How does a nanobody grip a surface that is part greasy and part acidic? On this bacterial HicB family antitoxin, from a type II toxin-antitoxin system, a helix sets nonpolar residues among glutamates, while a neighbouring strand offers backbone hydrogen bonds. A binder must cover the nonpolar surface without leaving charged and polar groups stranded.

Target sequence: MNKVPQLTAVIEREGDSYVSTCQELDIVSQGDTVEGARENLVEAVEGFLEVASQSEIRRRLKKET

Starting nanobody: EVQLVESGGGLVQPGGSLTLSCAASGFSVSNLDSAWYRQAPGKKRELVAGIDTGGITGYMDSVKGRFTISRDNAKNSVYLQMNSLRAEDTAVYYCATLYRSSSPGIPYLITKRLWGQGTLVTVSS

Modelled complex:
Amino acid sequence: MNKVPQLTAVIEREGDSYVSTCQELDIVSQGDTVEGARENLVEAVEGFLEVASQSEIRRRLKKET
Amino acid sequence: EVQLVESGGGLVQPGGSLTLSCAASGFSVSNLDSAWYRQAPGKKRELVAGIDTGGITGYMDSVKGRFTISRDNAKNSVYLQMNSLRAEDTAVYYCATLYRSSSPGIPYLITKRLWGQGTLVTVSS
Repeated sequence: MNKVPQLTAVIEREGDSYVSTCQELDIVSQGDTVEGARENLVEAVEGFLEVASQSEIRRRLKKET
Repeated sequence: EVQLVESGGGLVQPGGSLTLSCAASGFSVSNLDSAWYRQAPGKKRELVAGIDTGGITGYMDSVKGRFTISRDNAKNSVYLQMNSLRAEDTAVYYCATLYRSSSPGIPYLITKRLWGQGTLVTVSS
């Protein structure tokens, strides 16, 4: 039922820019503003989910090292 | 400089074949997710085929069995072999790669989807 993974965005200021992180998928992006960093992260996550195999997605969601 | 350059587009009759090439420069496409997208006039850009970091491929339903994506690490290129072309395949085709880079002052790799300029494929009798 609730099997769709929930993804989070953590945005932190880093110098003069913002770093955005989706820890569940191990994807990091950045932008010059909070909104830009969020939008860039969304685009990167969408691109990953469109191309990655289900086994790769599951592997990242288990947060293996 | 970091870029992707598509080539191989052109005019072809229905039922024909074309091979699209996507040459990367300034970085390696090895172990990076890559894909071909297409956009017809007045339509949204749509995913056609993808190849993940491990070489696993996927296709949109309407091109399965007709199109093949591949990656050649020695030539630093991604390809789309298109067979049995149809009028509905007419579009500008774009190569995209999930490029990773370092940035000054940031202690992790930044992921960005990098796009080529596009190559036009026209399927017309």

At the start, the binder's CDR3 runs along the target strand at Val28 to Gln30 and reaches the helix at Glu43 to Glu50. CDR1, CDR2 and the framework meet the target around Glu50 to Ser53. Numbering is sequential along each chain, and each round alters the incumbent, the best design so far. Every structure and every effect on binding here is computed rather than measured.

## Round 1

Q: The binder's Arg113, in CDR3, lies against target Glu43 and Gly47 and forms salt bridges with Glu43 and Glu50. What does R113K do?

A: The swap is predicted to impair binding and is dropped. The complex is too uncertain to read contacts from. Since the charge is unchanged, arginine's longer reach may matter in this particular background.

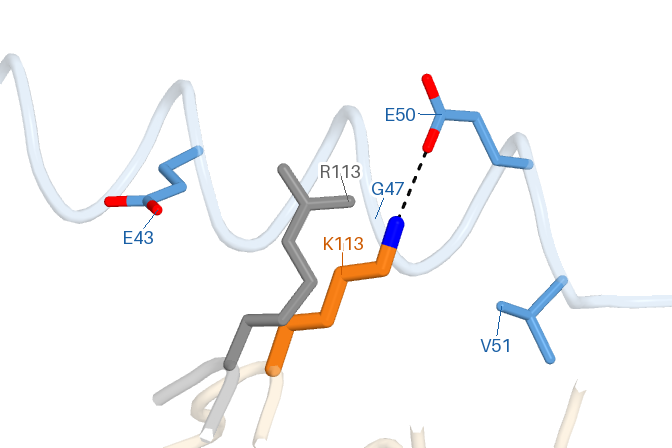
R113K, with the old side chain in gray, the new one in orange, and target Glu43, Gly47, Glu50 and Val51 in blue. Only one of the repeated predictions is pictured each time, with dashes for its possible hydrogen bonds; only those that persist from model to model count as bonds in the text.

## Round 2

Q: Leu98 in CDR3 rests on Gly47 and Phe48 of the target helix. How does L98Y fare?

A: Predicted binding is far weaker, so leucine stays. No reliable binding geometry emerges. A glycine lets a partner come very close to a helix, and tyrosine may be too long or too polar for that spot.

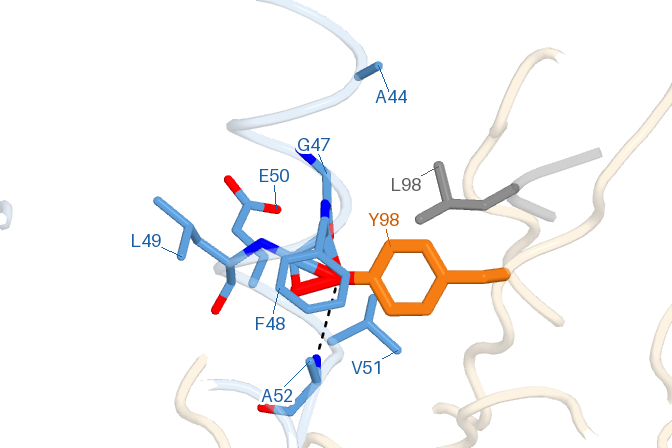
L98Y beside the target helix around Gly47 and Phe48.

## Round 3

Q: Gly58 in CDR2 has no consistent contact with the target. What follows from G58N?

A: This swap is predicted to improve binding and enters the incumbent. Asn58 grazes target Glu50 and Val51, while the binder's Ser103 loses its hydrogen bond to target Gln30. A modest polar side chain may fill a gap beside the helix, though such light contact explains little.

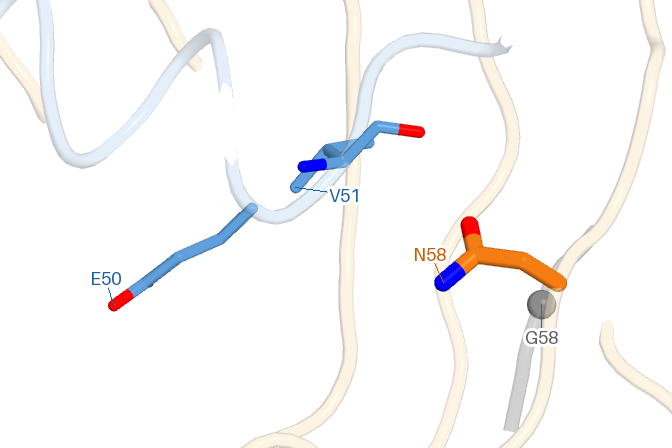
G58N with target Glu50 and Val51.

## Round 4

Q: In CDR3, Leu109 only brushes target Val28, whereas Ile110 lies along Val28, Ser29 and Gln30. What is the effect of L109Q/I110H?

A: The pair is predicted to diminish binding sharply and is discarded. The binder cannot be placed with confidence. Losing nonpolar cover for the strand is a plausible cause, but neither swap can be blamed separately.

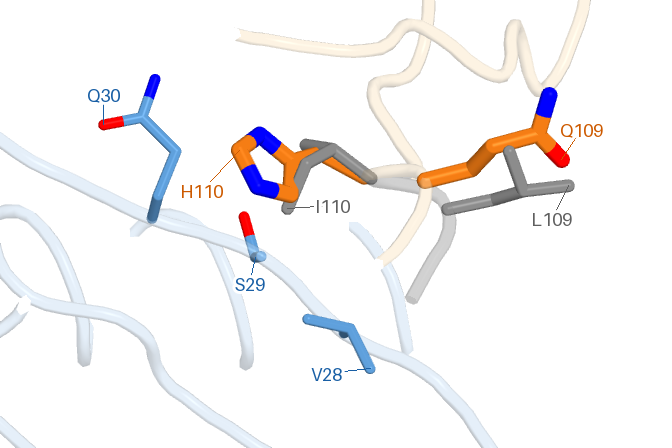
L109Q/I110H with target Val28, Ser29 and Gln30.

## Round 5

Q: The binder's Leu109 sits at the fringe of target Val28. Does L109M change anything?

A: It is predicted to be neutral, and the incumbent keeps leucine. Methionine makes the same glancing contact, which suggests that the exact shape of a nonpolar side chain matters little here.

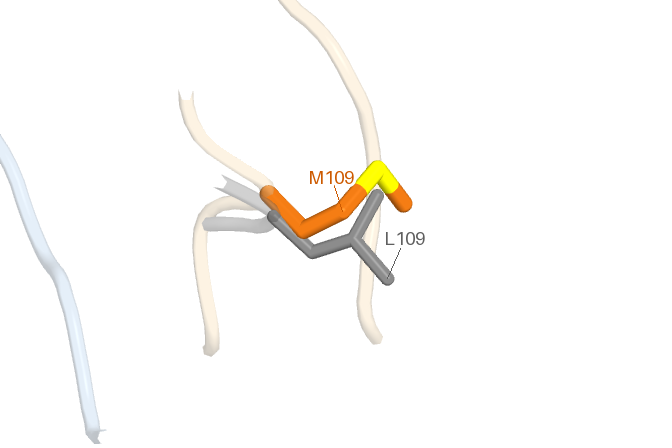
L109M, with no target residue near enough to draw.

## Round 6

Q: Tyr108 in CDR3 leans on target Val28, and the binder's Arg113 still touches Gly47 and pairs with Glu43 and Glu50 on the target. What does Y108R/R113K do?

A: Predicted binding is stronger, and both swaps are carried forward. Arg108 keeps the Val28 contact and adds a salt bridge to target Asp26. Lys113 lies against Glu43 and pairs only with Glu50.

Elsewhere, the binder's Asp52 meets target Val51, its Thr111 gains a backbone hydrogen bond to target Ser29, and its Trp115 hydrogen-bonds to Glu43, while its Ile110 leaves Val28. Because R113K alone is unfavorable in round 1, Arg108 may drive the gain, although Asn58 has also changed the background.

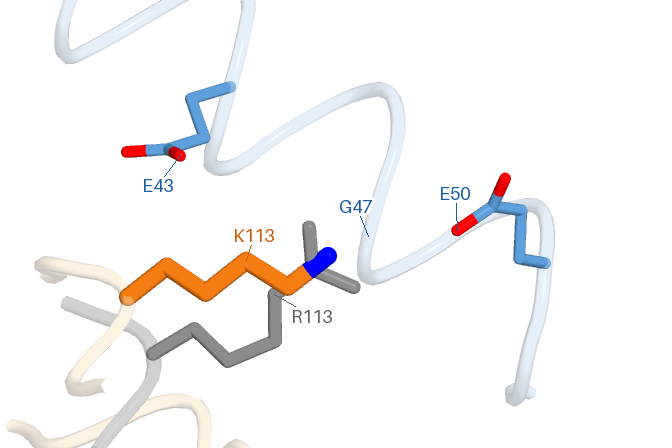
R113K with target Glu43, Gly47 and Glu50.

## Round 7

Q: Asp52 in CDR2 touches target Val51 and hydrogen-bonds to the backbone and side chain of target Ser53. How does D52F compare?

A: The variant is expected to be a much weaker binder and is set aside. Its placement on the target is unreliable. Phenylalanine cannot make aspartate's hydrogen bonds, and its ring may also crowd the end of the helix.

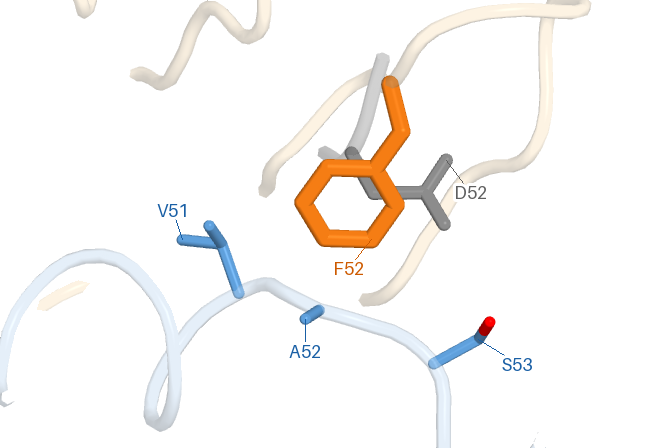
D52F with target Val51, Ala52 and Ser53.

## Round 8

Q: Asp33 in CDR1 sits against target Val51, and Ser103 in CDR3 skims target Gln30. What comes of D33P/S103N?

A: Together they are predicted to be deleterious, and neither is kept. Asn103 hydrogen-bonds to Gln30 and the binder's Ile110 regains target Val28, but Pro33 hardly reaches Val51. The looser contact, or proline's constraint on the loop, may outweigh those gains; the swaps are not tested apart.

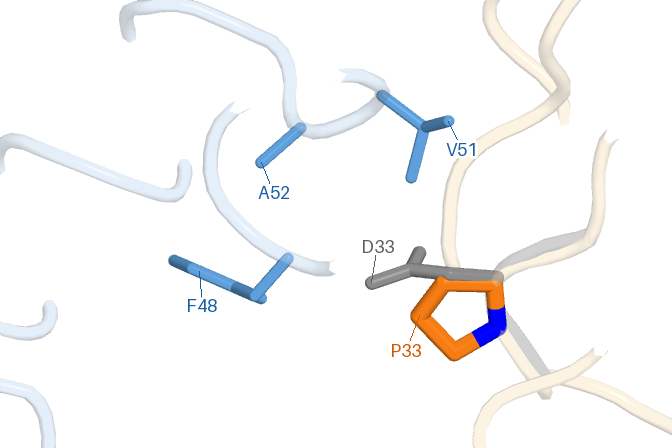
D33P with target Phe48, Val51 and Ala52.

## Round 9

Q: The binder's Lys113 rests on target Glu43 and forms a salt bridge with Glu50. What happens with K113N?

A: The swap is predicted to impair binding severely, so lysine remains. Asn113 still touches Glu43, but the salt bridge is gone. The binder's Asn58 shifts its hydrogen bond from the backbone of target Glu50 to that of Val51, and binder Asp52 leaves Val51. This acidic stretch of helix probably needs a positive partner.

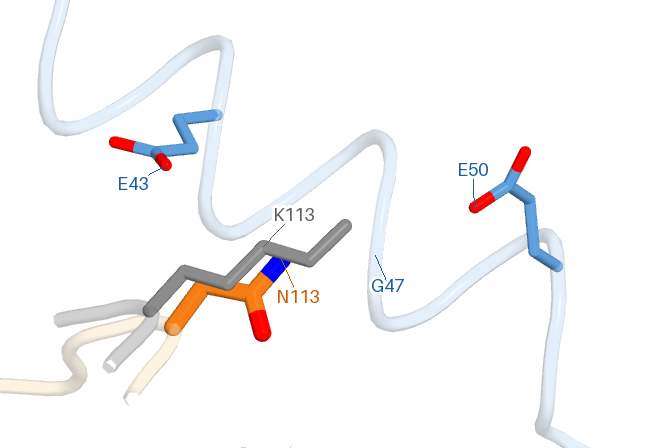
K113N with target Glu43, Gly47 and Glu50.

## Round 10

Q: Binder Leu98 covers target Gly47 and Phe48, and binder Lys113 spans target Glu43 and Glu50. How does L98F/K113Y fare?

A: Predicted binding is much weaker, and the incumbent stands. Phe98 keeps leucine's partners, but Tyr113 abandons the glutamates and merely grazes target Val51. The binder's Asp33 and Asp52 lose Val51 and lie near the like-charged target Glu56, while its Ile110 trades target Gln30 for Val28. The missing salt bridge is a likely cause, as in round 9, though Phe98 may contribute.

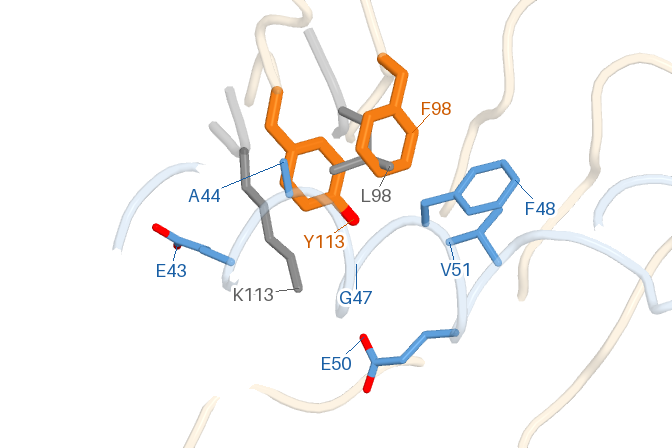
L98F/K113Y with target Glu43, Gly47, Phe48, Glu50 and Val51.

## Round 11

Q: Ile110 in CDR3 now lies on target Ser29 and Gln30. What does I110Y do?

A: It is predicted to be strongly deleterious and is not retained. Tyr110 touches the same residues and target Val28 as well, while the binder's Ile106 loses target Val19. These contacts do not explain so large a drop; perhaps the ring disturbs how the loop sits.

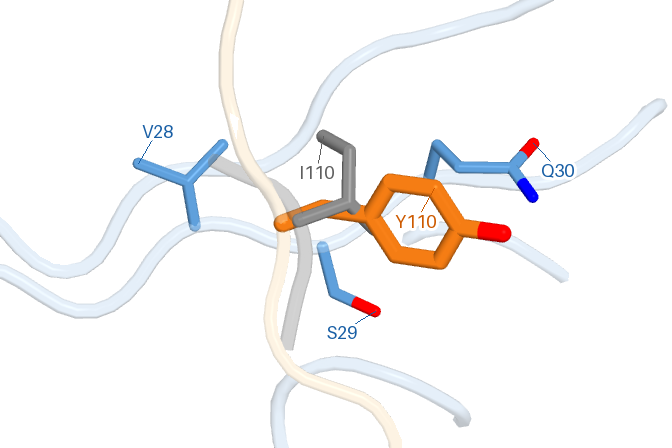
I110Y with target Val28, Ser29 and Gln30.

## Round 12

Q: The binder's Arg108 pairs with target Asp26 and leans on Val28. What is the effect of R108S?

A: Predicted binding is essentially unchanged, and arginine stays. Ser108 keeps the Val28 contact without the salt bridge. That bridge therefore seems dispensable, which cautions against crediting it for round 6.

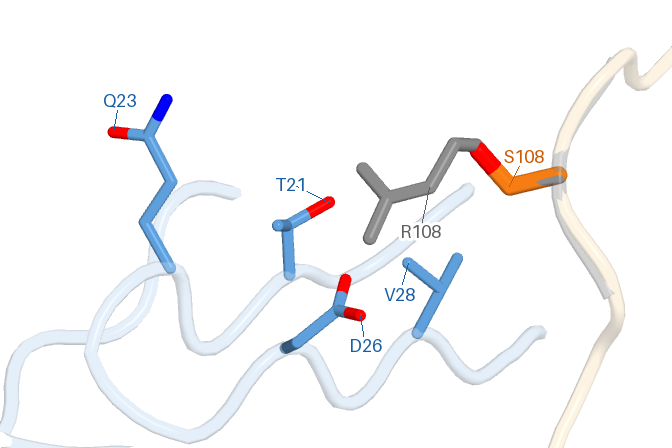
R108S with target Thr21, Gln23, Asp26 and Val28.

## Round 13

Q: In the incumbent, Asn58 of CDR2 hydrogen-bonds to the backbone of target Glu50. How does N58W compare?

A: This design is expected to be a far weaker binder, so asparagine is retained. Trp58 finds no lasting contact with the target. The hydrogen bond is lost, and the indole is probably too bulky to settle where the small amide does.

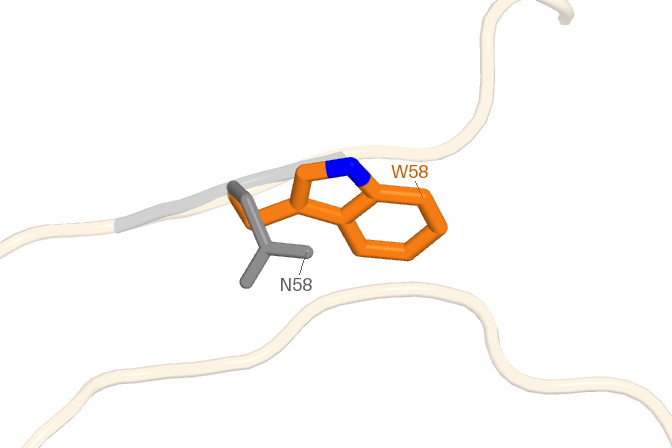
N58W, with the old binder laid onto the new pose and no target residue close enough to draw.

## Round 14

Q: In CDR3, Tyr99 has no regular target partner, while Ile106 rests on target Val19 and Gln30. What follows from Y99L/I106T?

A: The pair is predicted to be neutral, leaving the incumbent as it is. Leu99 likewise finds no partner, and Thr106 only skims target Glu14, Val19 and Gln30. Close packing here appears to count for little, unless the swaps offset each other.

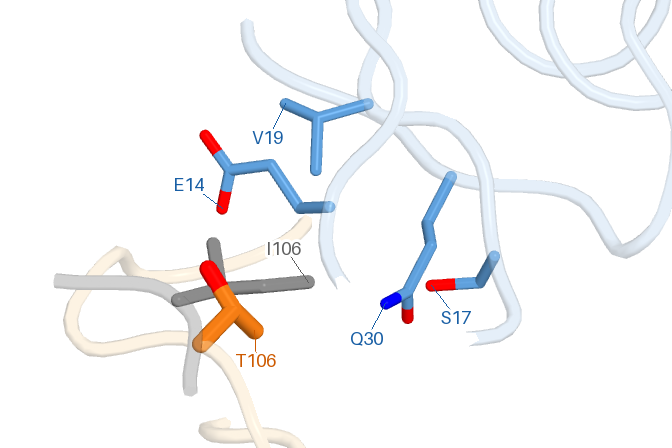
I106T with target Glu14, Ser17, Val19 and Gln30.

## Round 15

Q: Binder Arg108 engages target Asp26 and Val28, and binder Lys113 engages target Glu43 and Glu50. What does R108P/K113R do?

A: It is predicted to diminish binding greatly, and both swaps are dropped. Arg113 bridges to Glu43 and Glu50 and touches target Gly47, but Pro108 loses hold of the target. The binder's Thr111 loses its hydrogen bond to target Ser29, and CDR2 contacts shift as in round 9. Since serine is tolerated at 108, proline may be distorting the backbone that pairs with the strand, though its effect is not isolated.

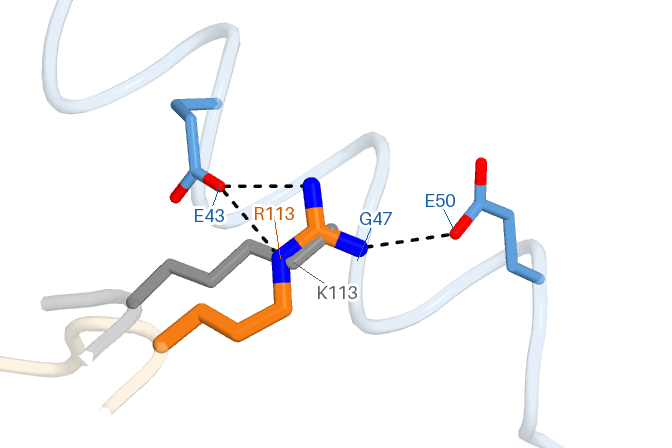
K113R with target Glu43, Gly47 and Glu50.

## Round 16

Q: The binder's Asp52 contacts target Val51 and hydrogen-bonds to Ser53. What comes of D52L?

A: Predicted binding is weaker, so aspartate stays. Leu52 lies against target Val51 and Ala52 with no bonds to Ser53. Binder Asn58 moves its hydrogen bond from the target backbone at Glu50 to Val51, and binder Lys112 meets target Gln30. Taken with round 7, this suggests that a small polar residue suits position 52 better than a nonpolar one.

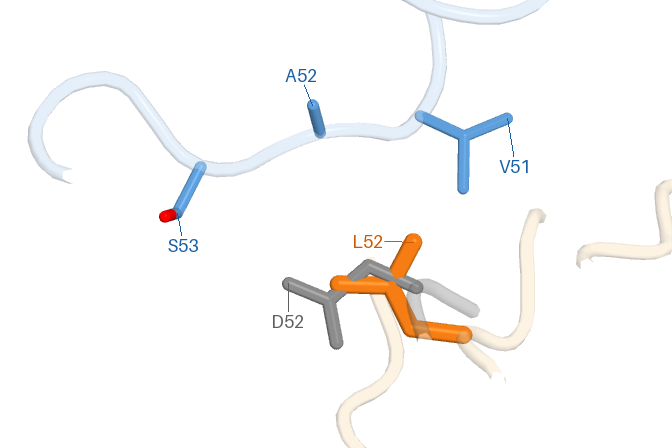
D52L with target Val51, Ala52 and Ser53.

## Round 17

Q: Asp33 in CDR1 rests against target Val51. How does D33Y fare?

A: The swap is predicted to boost binding and joins the incumbent. Tyr33 spreads over target Phe48, Val51 and Ala52. Binder Lys112 gains target Gln30, while binder Asp52 gives up Val51 and its hydrogen bond to the backbone of target Ser53. An aromatic ring plausibly covers this nonpolar patch better than a carboxylate, which is costly to strip of water.

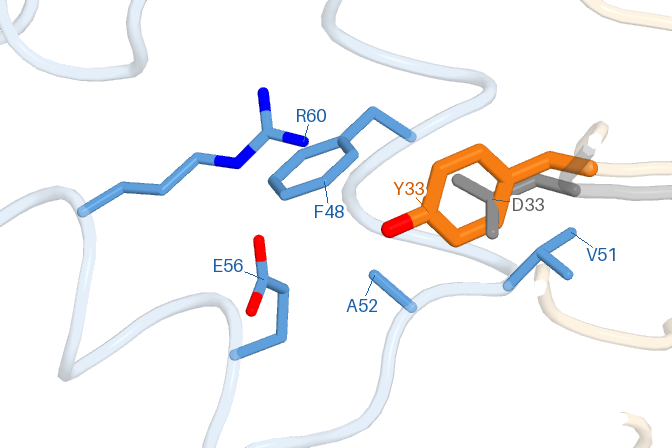
D33Y with target Phe48, Val51, Ala52, Glu56 and Arg60.

## Round 18

Q: Gly105 in CDR3 just reaches target Glu14, and binder Lys113 touches target Glu43 and pairs with Glu50. What is the effect of G105N/K113Y?

A: The pair is predicted to impair binding heavily and is rejected. Asn105 stays at the fringe of Glu14, and Tyr113 lies on target Glu43 and Gly47 without a salt bridge. Binder Leu98 and Thr111 pick up target Ala44 and Ile27 respectively, while binder Lys112 loses target Gln30. Asn105 is untested alone, but the result fits the idea that packing cannot replace the charge at 113.

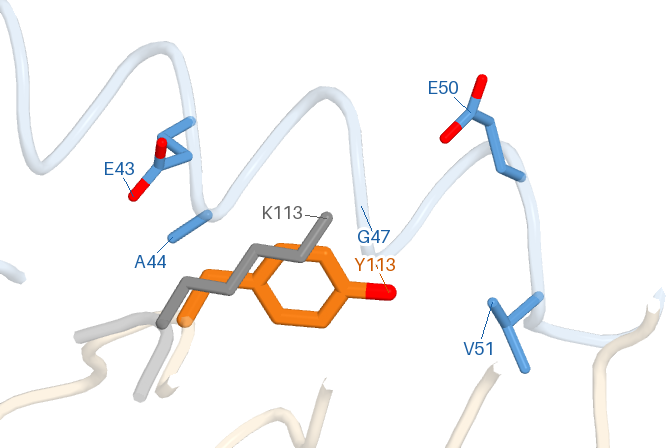
K113Y with target Glu43, Ala44, Gly47, Glu50 and Val51.

## Round 19

Q: The binder's Leu109 still only brushes target Val28. What does L109M do in the present incumbent?

A: Predicted binding is about the same, and leucine is kept. Met109 touches Val28 just as lightly, and binder Ser103 gains a hydrogen bond to target Gln30 without evident benefit. As in round 5, the side chain at 109 seems peripheral.

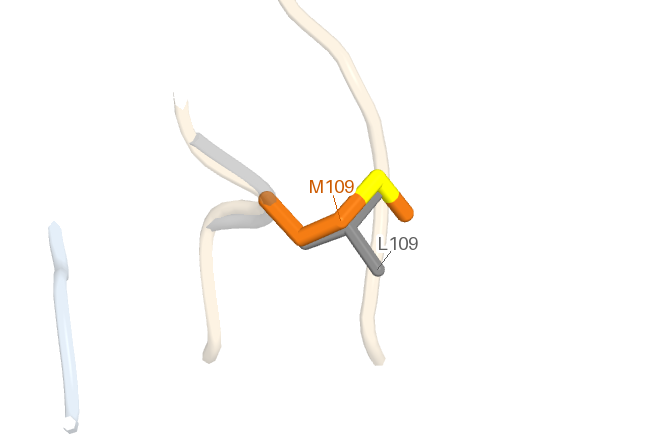
L109M, with no target residue within drawing range.

## What the target wants

The best design of the series is the incumbent from round 17, which carries D33Y/G58N/Y108R/R113K. It is expected to be a far stronger binder than the start, and its interface is modelled with confidence.

Final sequence: EVQLVESGGGLVQPGGSLTLSCAASGFSVSNLYSAWYRQAPGKKRELVAGIDTGGITNYMDSVKGRFTISRDNAKNSVYLQMNSLRAEDTAVYYCATLYRSSSPGIPRLITKKLWGQGTLVTVSS

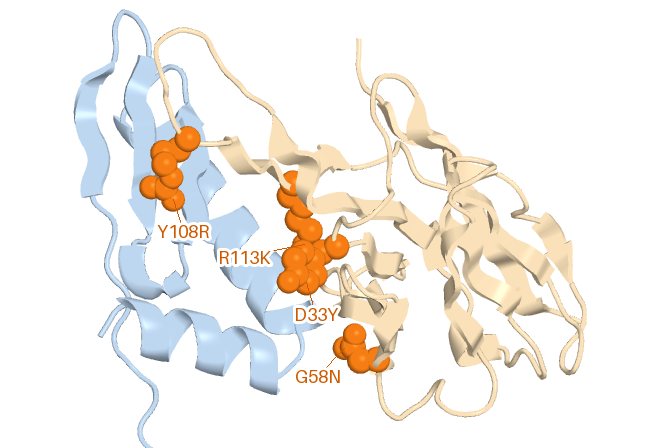
The whole final complex, with the target in pale blue, the binder in pale orange and the side chains that differ from the start as orange spheres.

On the target helix, the predictions favor a positive side chain at binder position 113, facing Glu50. Whether lysine or arginine serves better appears to depend on the background. They also favor tyrosine at 33 over target Phe48, Val51 and Ala52, and leucine at 98 against target Gly47 and Phe48. Small polar residues suit CDR2: asparagine at 58 bonds to the target backbone, and aspartate leads at 52, although its contacts fade once Tyr33 is present. Framework Tyr37 and Trp115 hydrogen-bond to target Glu50 and Glu43 respectively.

Along the target strand, the predictions favor isoleucine at binder position 110 and a CDR3 backbone that lets Thr111 bond to target Val28 and Ser29. There is more freedom nearby, with arginine or serine accepted at 108, leucine or methionine at 109, and apparently threonine at 106.

They disfavor an uncharged residue at 113, aromatic rings at 52, 58, 98 or 110, and leucine at 52. On the less certain evidence of paired swaps, they also argue against proline at 33 or 108 and against making 109 and 110 polar together.